An arginine stands at the start of a helix on our target, between a strand and a patch of hydrophobic side chains. The target is a bacterial protein annotated as thymidylate synthase, possibly a single domain, and the binder is a nanobody, numbered sequentially along its chain.

The target sequence: MIELTTKIVQTPEILAASVDDETMAMDLESNNYYGMGRVGSHIWELLEQPLTIVELCSTLQKKFEVDSETCQRDVLPFVQQLVDEKLVRIVKA

The starting nanobody: EVQLVESGGGLVQPGGSLTLSCAASGSITALEEMAWYRQAPGKKRELVAGILEGRMKYYADSVKGRFTISRDNAKNSVYLQMNSLRAEDTAVYYCAVESGIGRNVRHWGQGTLVTVSS

Folding the sequences together gives this model.
Amino acid sequence: MIELTTKIVQTPEILAASVDDETMAMDLESNNYYGMGRVGSHIWELLEQPLTIVELCSTLQKKFEVDSETCQRDVLPFVQQLVDEKLVRIVKA
Amino acid sequence: EVQLVESGGGLVQPGGSLTLSCAASGSITALEEMAWYRQAPGKKRELVAGILEGRMKYYADSVKGRFTISRDNAKNSVYLQMNSLRAEDTAVYYCAVESGIGRNVRHWGQGTLVTVSS
């Protein structure tokens, strides 16, 4: 289970493409696809570099009308799902 | 397989209100971004509003301040409260799941017609 201060980054082997502010990510080894809407696409793009949930939300608040607590509460479980699907990975300290 | 059923459309006068509902069924236990789209006759389908989880929301500029999206995860349902309706809001409204795993990344409902007319 990730925490607000866990650093997360895209899994390097995942291919992704954006269409109409949406993202489709593909794992070539498993042949699995994962779709992401507008919020998810911004999160995915930001995770091209290692970031924590706190850092993600700080940037997302520039594009979305949301307070820090709401952003962190909603973004954390979404990113946890990306970790569970191996689309992103935890950066160990 | 996910299925989406929209309801709550109808005929309403300008300035009126309607609440649209979208009931989702099937395997939707993952936290998913959901959205409402609309398509007026002869026009391209356009985004109206979206929601991540339960509170992180976004709106098209044309509906901001008039429409509110909300979500009840216990009922697997998404709602669109439409206030101060205008004739240009006349359209078929579609519920969509914006995320998913597998080869189908977006699922659409069949739509519900909203007509705003005097």

Nothing here has been assayed; every structure and every effect on binding is a model's prediction.

That arginine is target Arg38. At the outset, the binder's CDR1 loop meets the beginning of its helix, CDR2 covers target Val39, Phe64 and Val66, and CDR3 runs along target Tyr33 to Gly37. Each step makes substitutions in the baseline, the best binder so far.

Carrying Gly54→Ala/Tyr58→Glu/Gly100→Leu, the binder forms a stronger predicted interaction than the starting design. Where Tyr58 rested against target Arg38, Glu58 makes salt bridges to it and to target Lys63. Leu100 adds a side chain against target Gly40 and Phe78, while Ala54 has no lasting contact. The pose shifts, and binder Glu33 and Tyr37 also engage the arginine. Charge pairing and packing may both contribute, and all three substitutions enter the baseline.

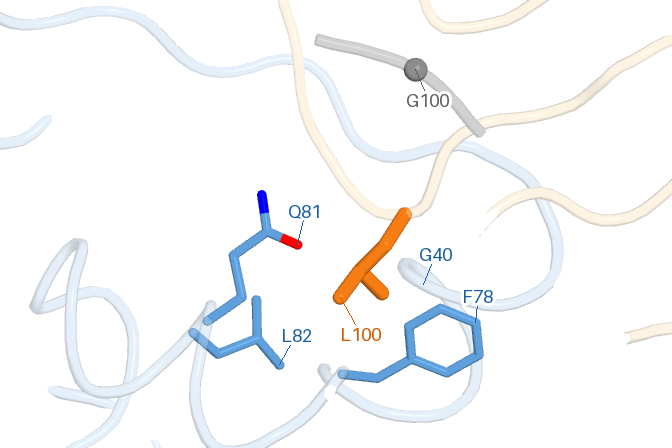
Gly100→Leu, old side chain gray and new orange, with target Gly40, Phe78, Gln81 and Leu82 in blue. Each close-up shows one of several predicted models, with close polar atoms joined by dashes; only those that persist from model to model count as bonds in the text.

Under Glu33→Tyr/Lys57→Arg/Glu58→Val, predicted affinity moves sharply downward. The variant cannot be placed reliably, so we reason from the old contacts. Both binder glutamates paired with target Arg38, and removing the two charges together is the likeliest cause.

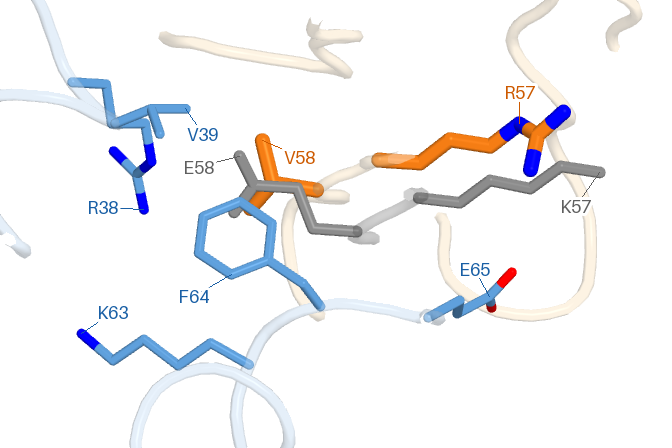
Glu58→Val/Lys57→Arg, with target Arg38, Lys63, Phe64 and Glu65.

In the model, Leu31→Gly/Leu100→Gly/Arg106→Asp renders the binder far less sticky, with no dependable pose. Both leucines lay against target Phe78, and glycine has no side chain to replace them. Asp106 also reverses a charge that paired with target Asp21 and Glu22. Either kind of change could matter.

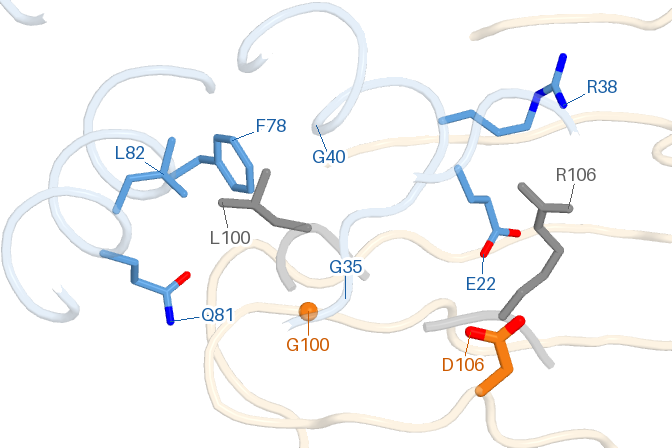
Leu100→Gly/Arg106→Asp, with target Glu22, Gly40 and Phe78.

Leu52→Val/Val105→Pro/Arg106→Asp on this target: a predicted impairment. Binder position 52 trades target Phe78 for Val39, and Pro105 keeps target Gly35 but loses Met36 and Gly37. Binder Asp106 and Glu98 now both sit near target Glu22, which suggests repulsion on top of thinner packing.

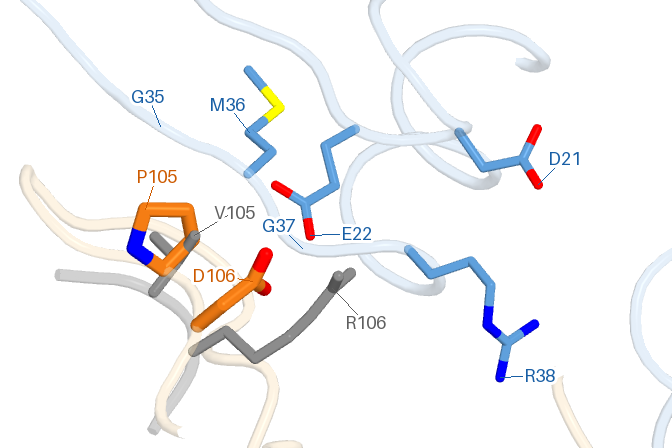
Val105→Pro/Arg106→Asp, with target Asp21, Glu22 and Gly35 to Arg38.

As I read the prediction, Leu52→Ile/Leu100→Tyr/Arg106→Tyr is a loss for binding. Ile52 moves from target Phe78 to Val39 and Phe64, Tyr100 holds target Phe78 and adds a hydrogen bond to Gln81, and Tyr106 gives up the arginine's salt bridges. These mixed changes offer no clear explanation.

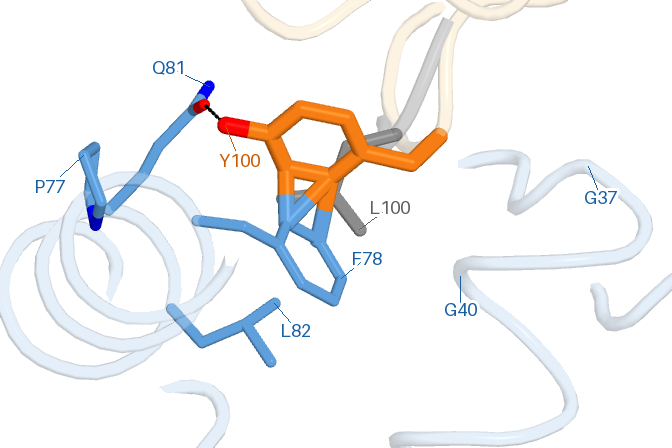
Leu100→Tyr, with target Gly37, Gly40, Phe78 and Gln81.

Carrying Glu33→Ser/Lys57→Thr/Arg106→Tyr, the binder is expected to hold the target more weakly than the baseline does. Ser33 only grazes target Arg38, where glutamate made a salt bridge, and position 106 again loses its charge pairs. New hydrogen bonds, from Thr57 to target Glu65 and from Tyr106 to the target backbone, apparently fail to compensate.

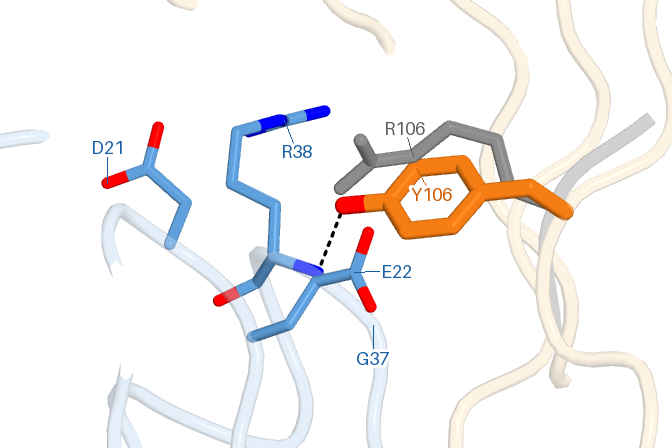
Arg106→Tyr, with target Asp21, Glu22, Gly37 and Arg38.

Under Ala35→His/Lys57→Phe/Ile101→Val, computed affinity falls steeply, and no convincing complex emerges. Binder Ala35 was just within reach of target Arg38, so histidine may crowd that spot. Lys57 bonded to target Glu65 through the backbone, and Ile101 touched target Met36, Gln81 and Glu85. We cannot separate the three effects.

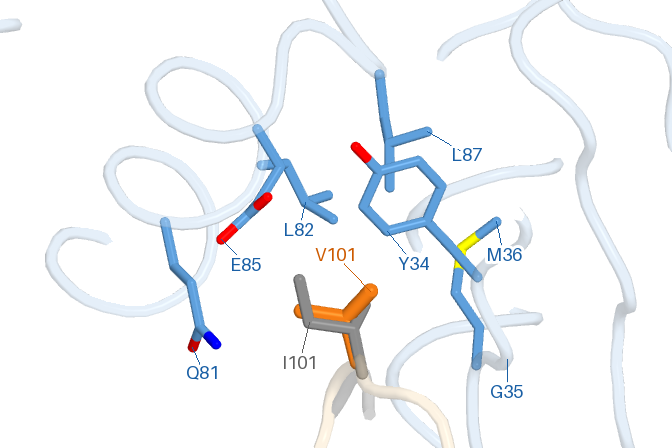
Ile101→Val, with target Met36, Gln81 and Glu85.

In the next step, Met56→Phe/Val105→Ile/Arg106→Ser renders the modelled binder much stickier. Phe56 keeps methionine's contacts with target Phe64, Val66, Cys71 and Val75 and adds Asp74. Ile105 stays on target Gly35, exchanging Met36 and Gly37 for Glu22. Ser106 has no stable partner, so the salt bridges of Arg106 appear dispensable, and their removal alone may not explain the earlier losses. This becomes the baseline.

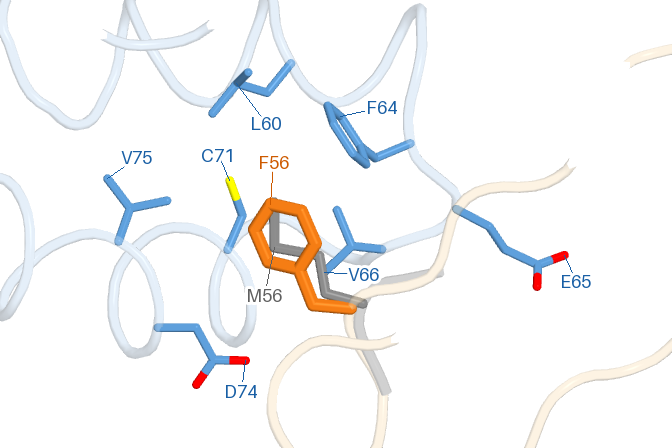
Met56→Phe, with target Phe64, Val66, Cys71, Asp74 and Val75.

For Glu58→Asp/Ser99→Tyr/Gly102→Asn, the forecast is a large impairment. The shorter Asp58 still pairs with target Arg38 and Lys63 but leaves Phe64. Binder positions 99 and 102 lose their backbone hydrogen bonds to target Gly37 and Gly35. The pose shifts, and target Arg38 loses its salt bridge to binder Glu33 and its hydrogen bond to Tyr37. Larger side chains may be pushing CDR3 out of register.

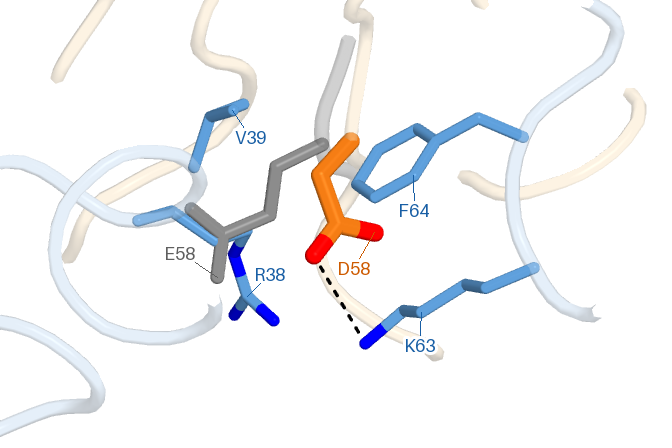
Glu58→Asp, with target Arg38, Val39, Lys63 and Phe64.

The way I see the calculation, Glu33→Leu/Ser99→Asn/Arg103→Leu is a heavy loss for binding. The pose is uncertain, but leucine cannot replace the salt bridge from Glu33 to target Arg38, and Asn99 may disturb the backbone bond to target Gly37. Binder Arg103 hardly met the target, making it a weaker suspect.

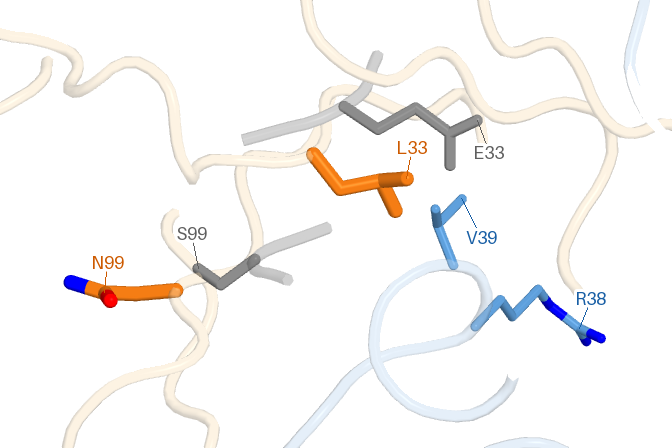
Glu33→Leu/Ser99→Asn, with target Arg38 and Val39.

Carrying Leu52→Asp/Gly102→Asn/Arg103→Ser, the binder forms a far weaker predicted interaction than the baseline, without a settled pose. Leu52 was at the edge of target Asp74, where another acid could be repelled. Gly102 bonded to the backbone of target Gly35, an approach that may need glycine's small size or flexibility.

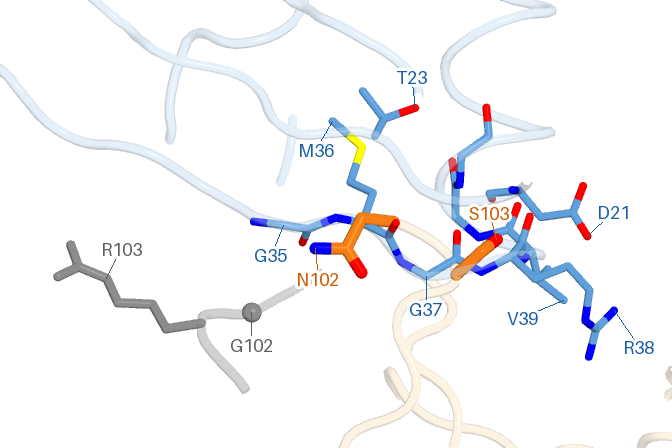
Gly102→Asn/Arg103→Ser laid onto the baseline's pose, with target Asp21, Thr23 and Gly35 to Ser41.

Under Leu100→Phe/Ile101→Phe/Gly102→Thr, expected affinity drops a long way, and the model finds no trustworthy placement. Leu100 and Ile101 both leaned on target Phe78, with Ile101 also against target Tyr34 and Met36. Two rings may be too bulky here, though replacing Gly102 could be enough.

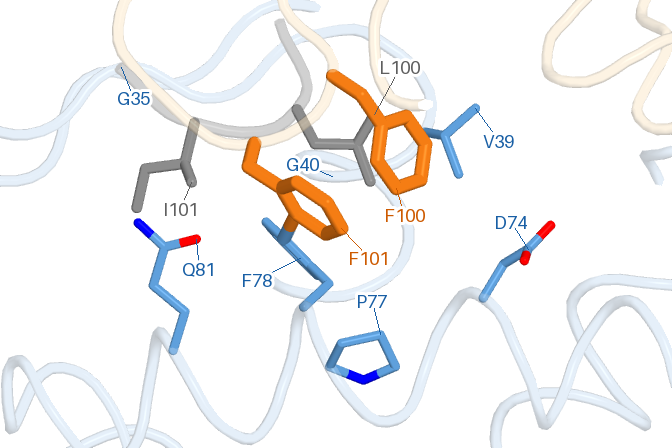
Leu100→Phe/Ile101→Phe, with target Gly35, Gly40, Phe78 and Gln81.

By prediction, Arg55→Gly/Phe56→Met/Ile105→Val makes the binder stickier. Arg55 had a salt bridge to target Asp67 but sat near the like charge of target Arg73. Now the backbones of binder Glu53, Gly55 and Met56 hydrogen-bond to target Asp74, perhaps because glycine lets the loop curl around it. Met56 keeps most of the hydrophobic contacts, and Val105 lies on target Gly35 and Met36.

This becomes the baseline. With positions 56 and 105 restored, it outranks the first step's design through Arg55→Gly/Arg106→Ser alone.

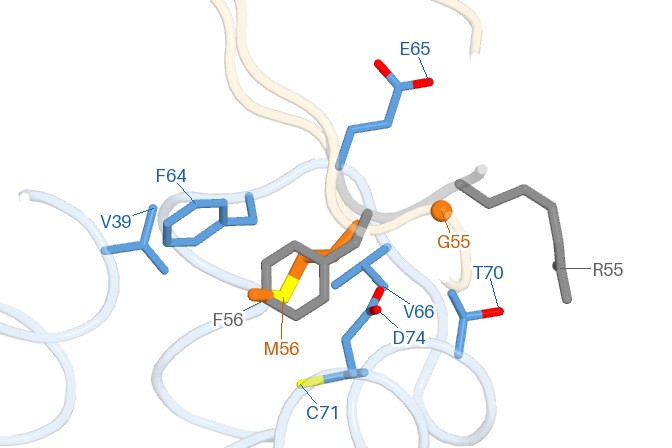
Phe56→Met/Arg55→Gly, with target Phe64, Val66, Thr70, Cys71 and Asp74.

Met56→Gly/Lys57→Gly/Ser99→Arg on this target: a severe computed impairment, with the pose unresolved. Gly56 removes the side chain that covered target Phe64, Val66 and Cys71. Three consecutive glycines may also loosen CDR2 and its backbone bond to target Glu65, while Arg99 adds bulk where serine bonded to target Gly37.

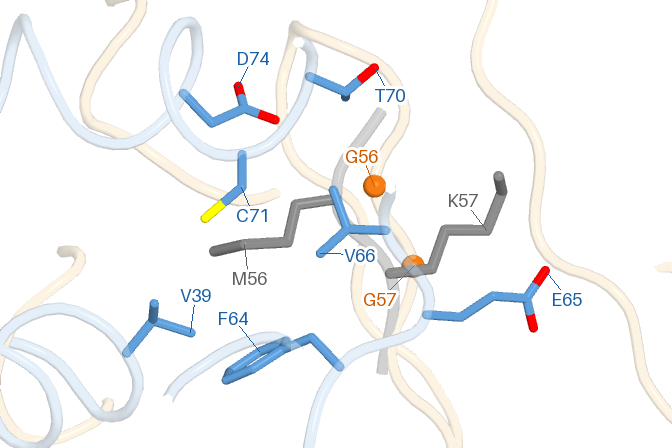
Met56→Gly/Lys57→Gly laid onto the baseline's pose, with target Phe64, Glu65, Val66 and Cys71.

I read Thr29→Ser/Ala30→Trp/Leu100→Gly as a large predicted loss for binding. Position 29 has no steady contact either way, and Trp30 keeps target Pro77 while adding Gln81. Gly100 retains the backbone bond to target Gly37 but abandons Gly40 and Phe78, and binder Leu31 slides off target Pro77. I suspect the missing leucine, although it is not tested alone.

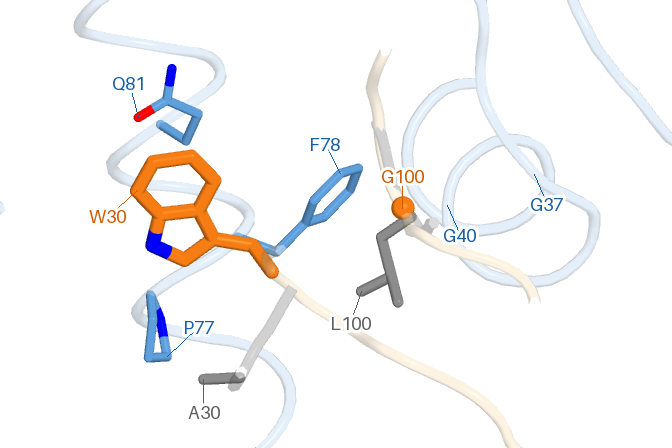
Leu100→Gly/Ala30→Trp, with target Gly40, Pro77, Phe78 and Gln81.

Carrying Ala54→Ser/Glu58→Leu/Val105→Tyr, the binder has a much weaker modelled interaction than the baseline. Ser54 keeps its backbone bond to target Asp74 but leaves Arg73, and Tyr105 gains a hydrogen bond to target Glu22 but leaves Met36. Leu58 still touches target Phe64, yet target Arg38 loses both Glu58 and binder Tyr37 as polar partners, plausibly the larger cost.

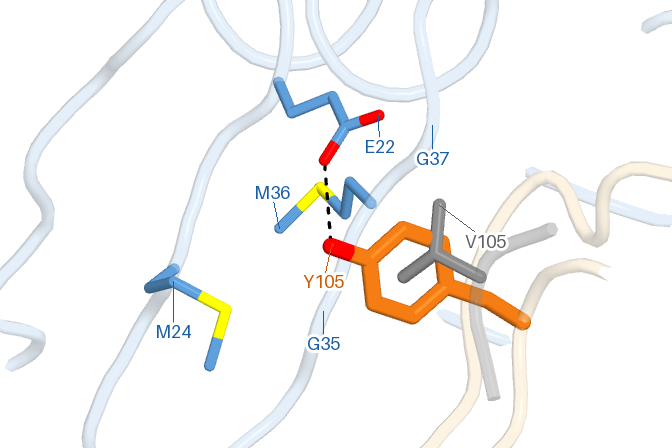
Val105→Tyr, with target Glu22, Met24 and Gly35 to Gly37.

The best design overall carries Gly54→Ala/Arg55→Gly/Tyr58→Glu/Gly100→Leu/Arg106→Ser, and its predicted binding is far better than that of the start.

Its sequence: EVQLVESGGGLVQPGGSLTLSCAASGSITALEEMAWYRQAPGKKRELVAGILEAGMKEYADSVKGRFTISRDNAKNSVYLQMNSLRAEDTAVYYCAVESLIGRNVSHWGQGTLVTVSS

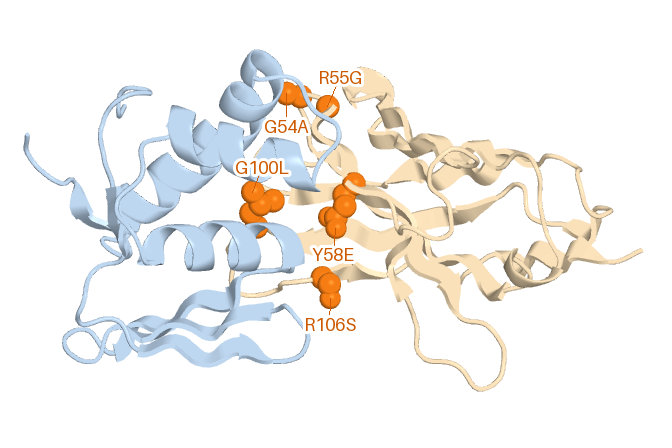
The final complex, target pale blue and binder pale orange, with side chains that differ from the start as orange spheres.

So what does this target want? The substitutions came in groups, so each position's role is an inference. Around target Arg38, the predictions favor glutamates at binder positions 33 and 58, supported by Tyr37 and Glu98. They favor aliphatic side chains, binder Leu31, Leu100 and Ile101, around target Phe78, and a large hydrophobic residue at 56, methionine or phenylalanine, against target Phe64, Val66 and Cys71.

They also favor backbone hydrogen bonds, with small residues at binder 54 and 55 beside target Asp74, position 57 paired with target Glu65, and Ser99 and Gly102 along target Gly37 and Gly35. Valine or isoleucine serves at binder 105, and serine suffices at 106.

They weigh against stripping the acids from around target Arg38, cutting binder 56 or 100 down to glycine, enlarging 35, 99 or 102, and placing aspartate at 52 or 106, near the target's own acids.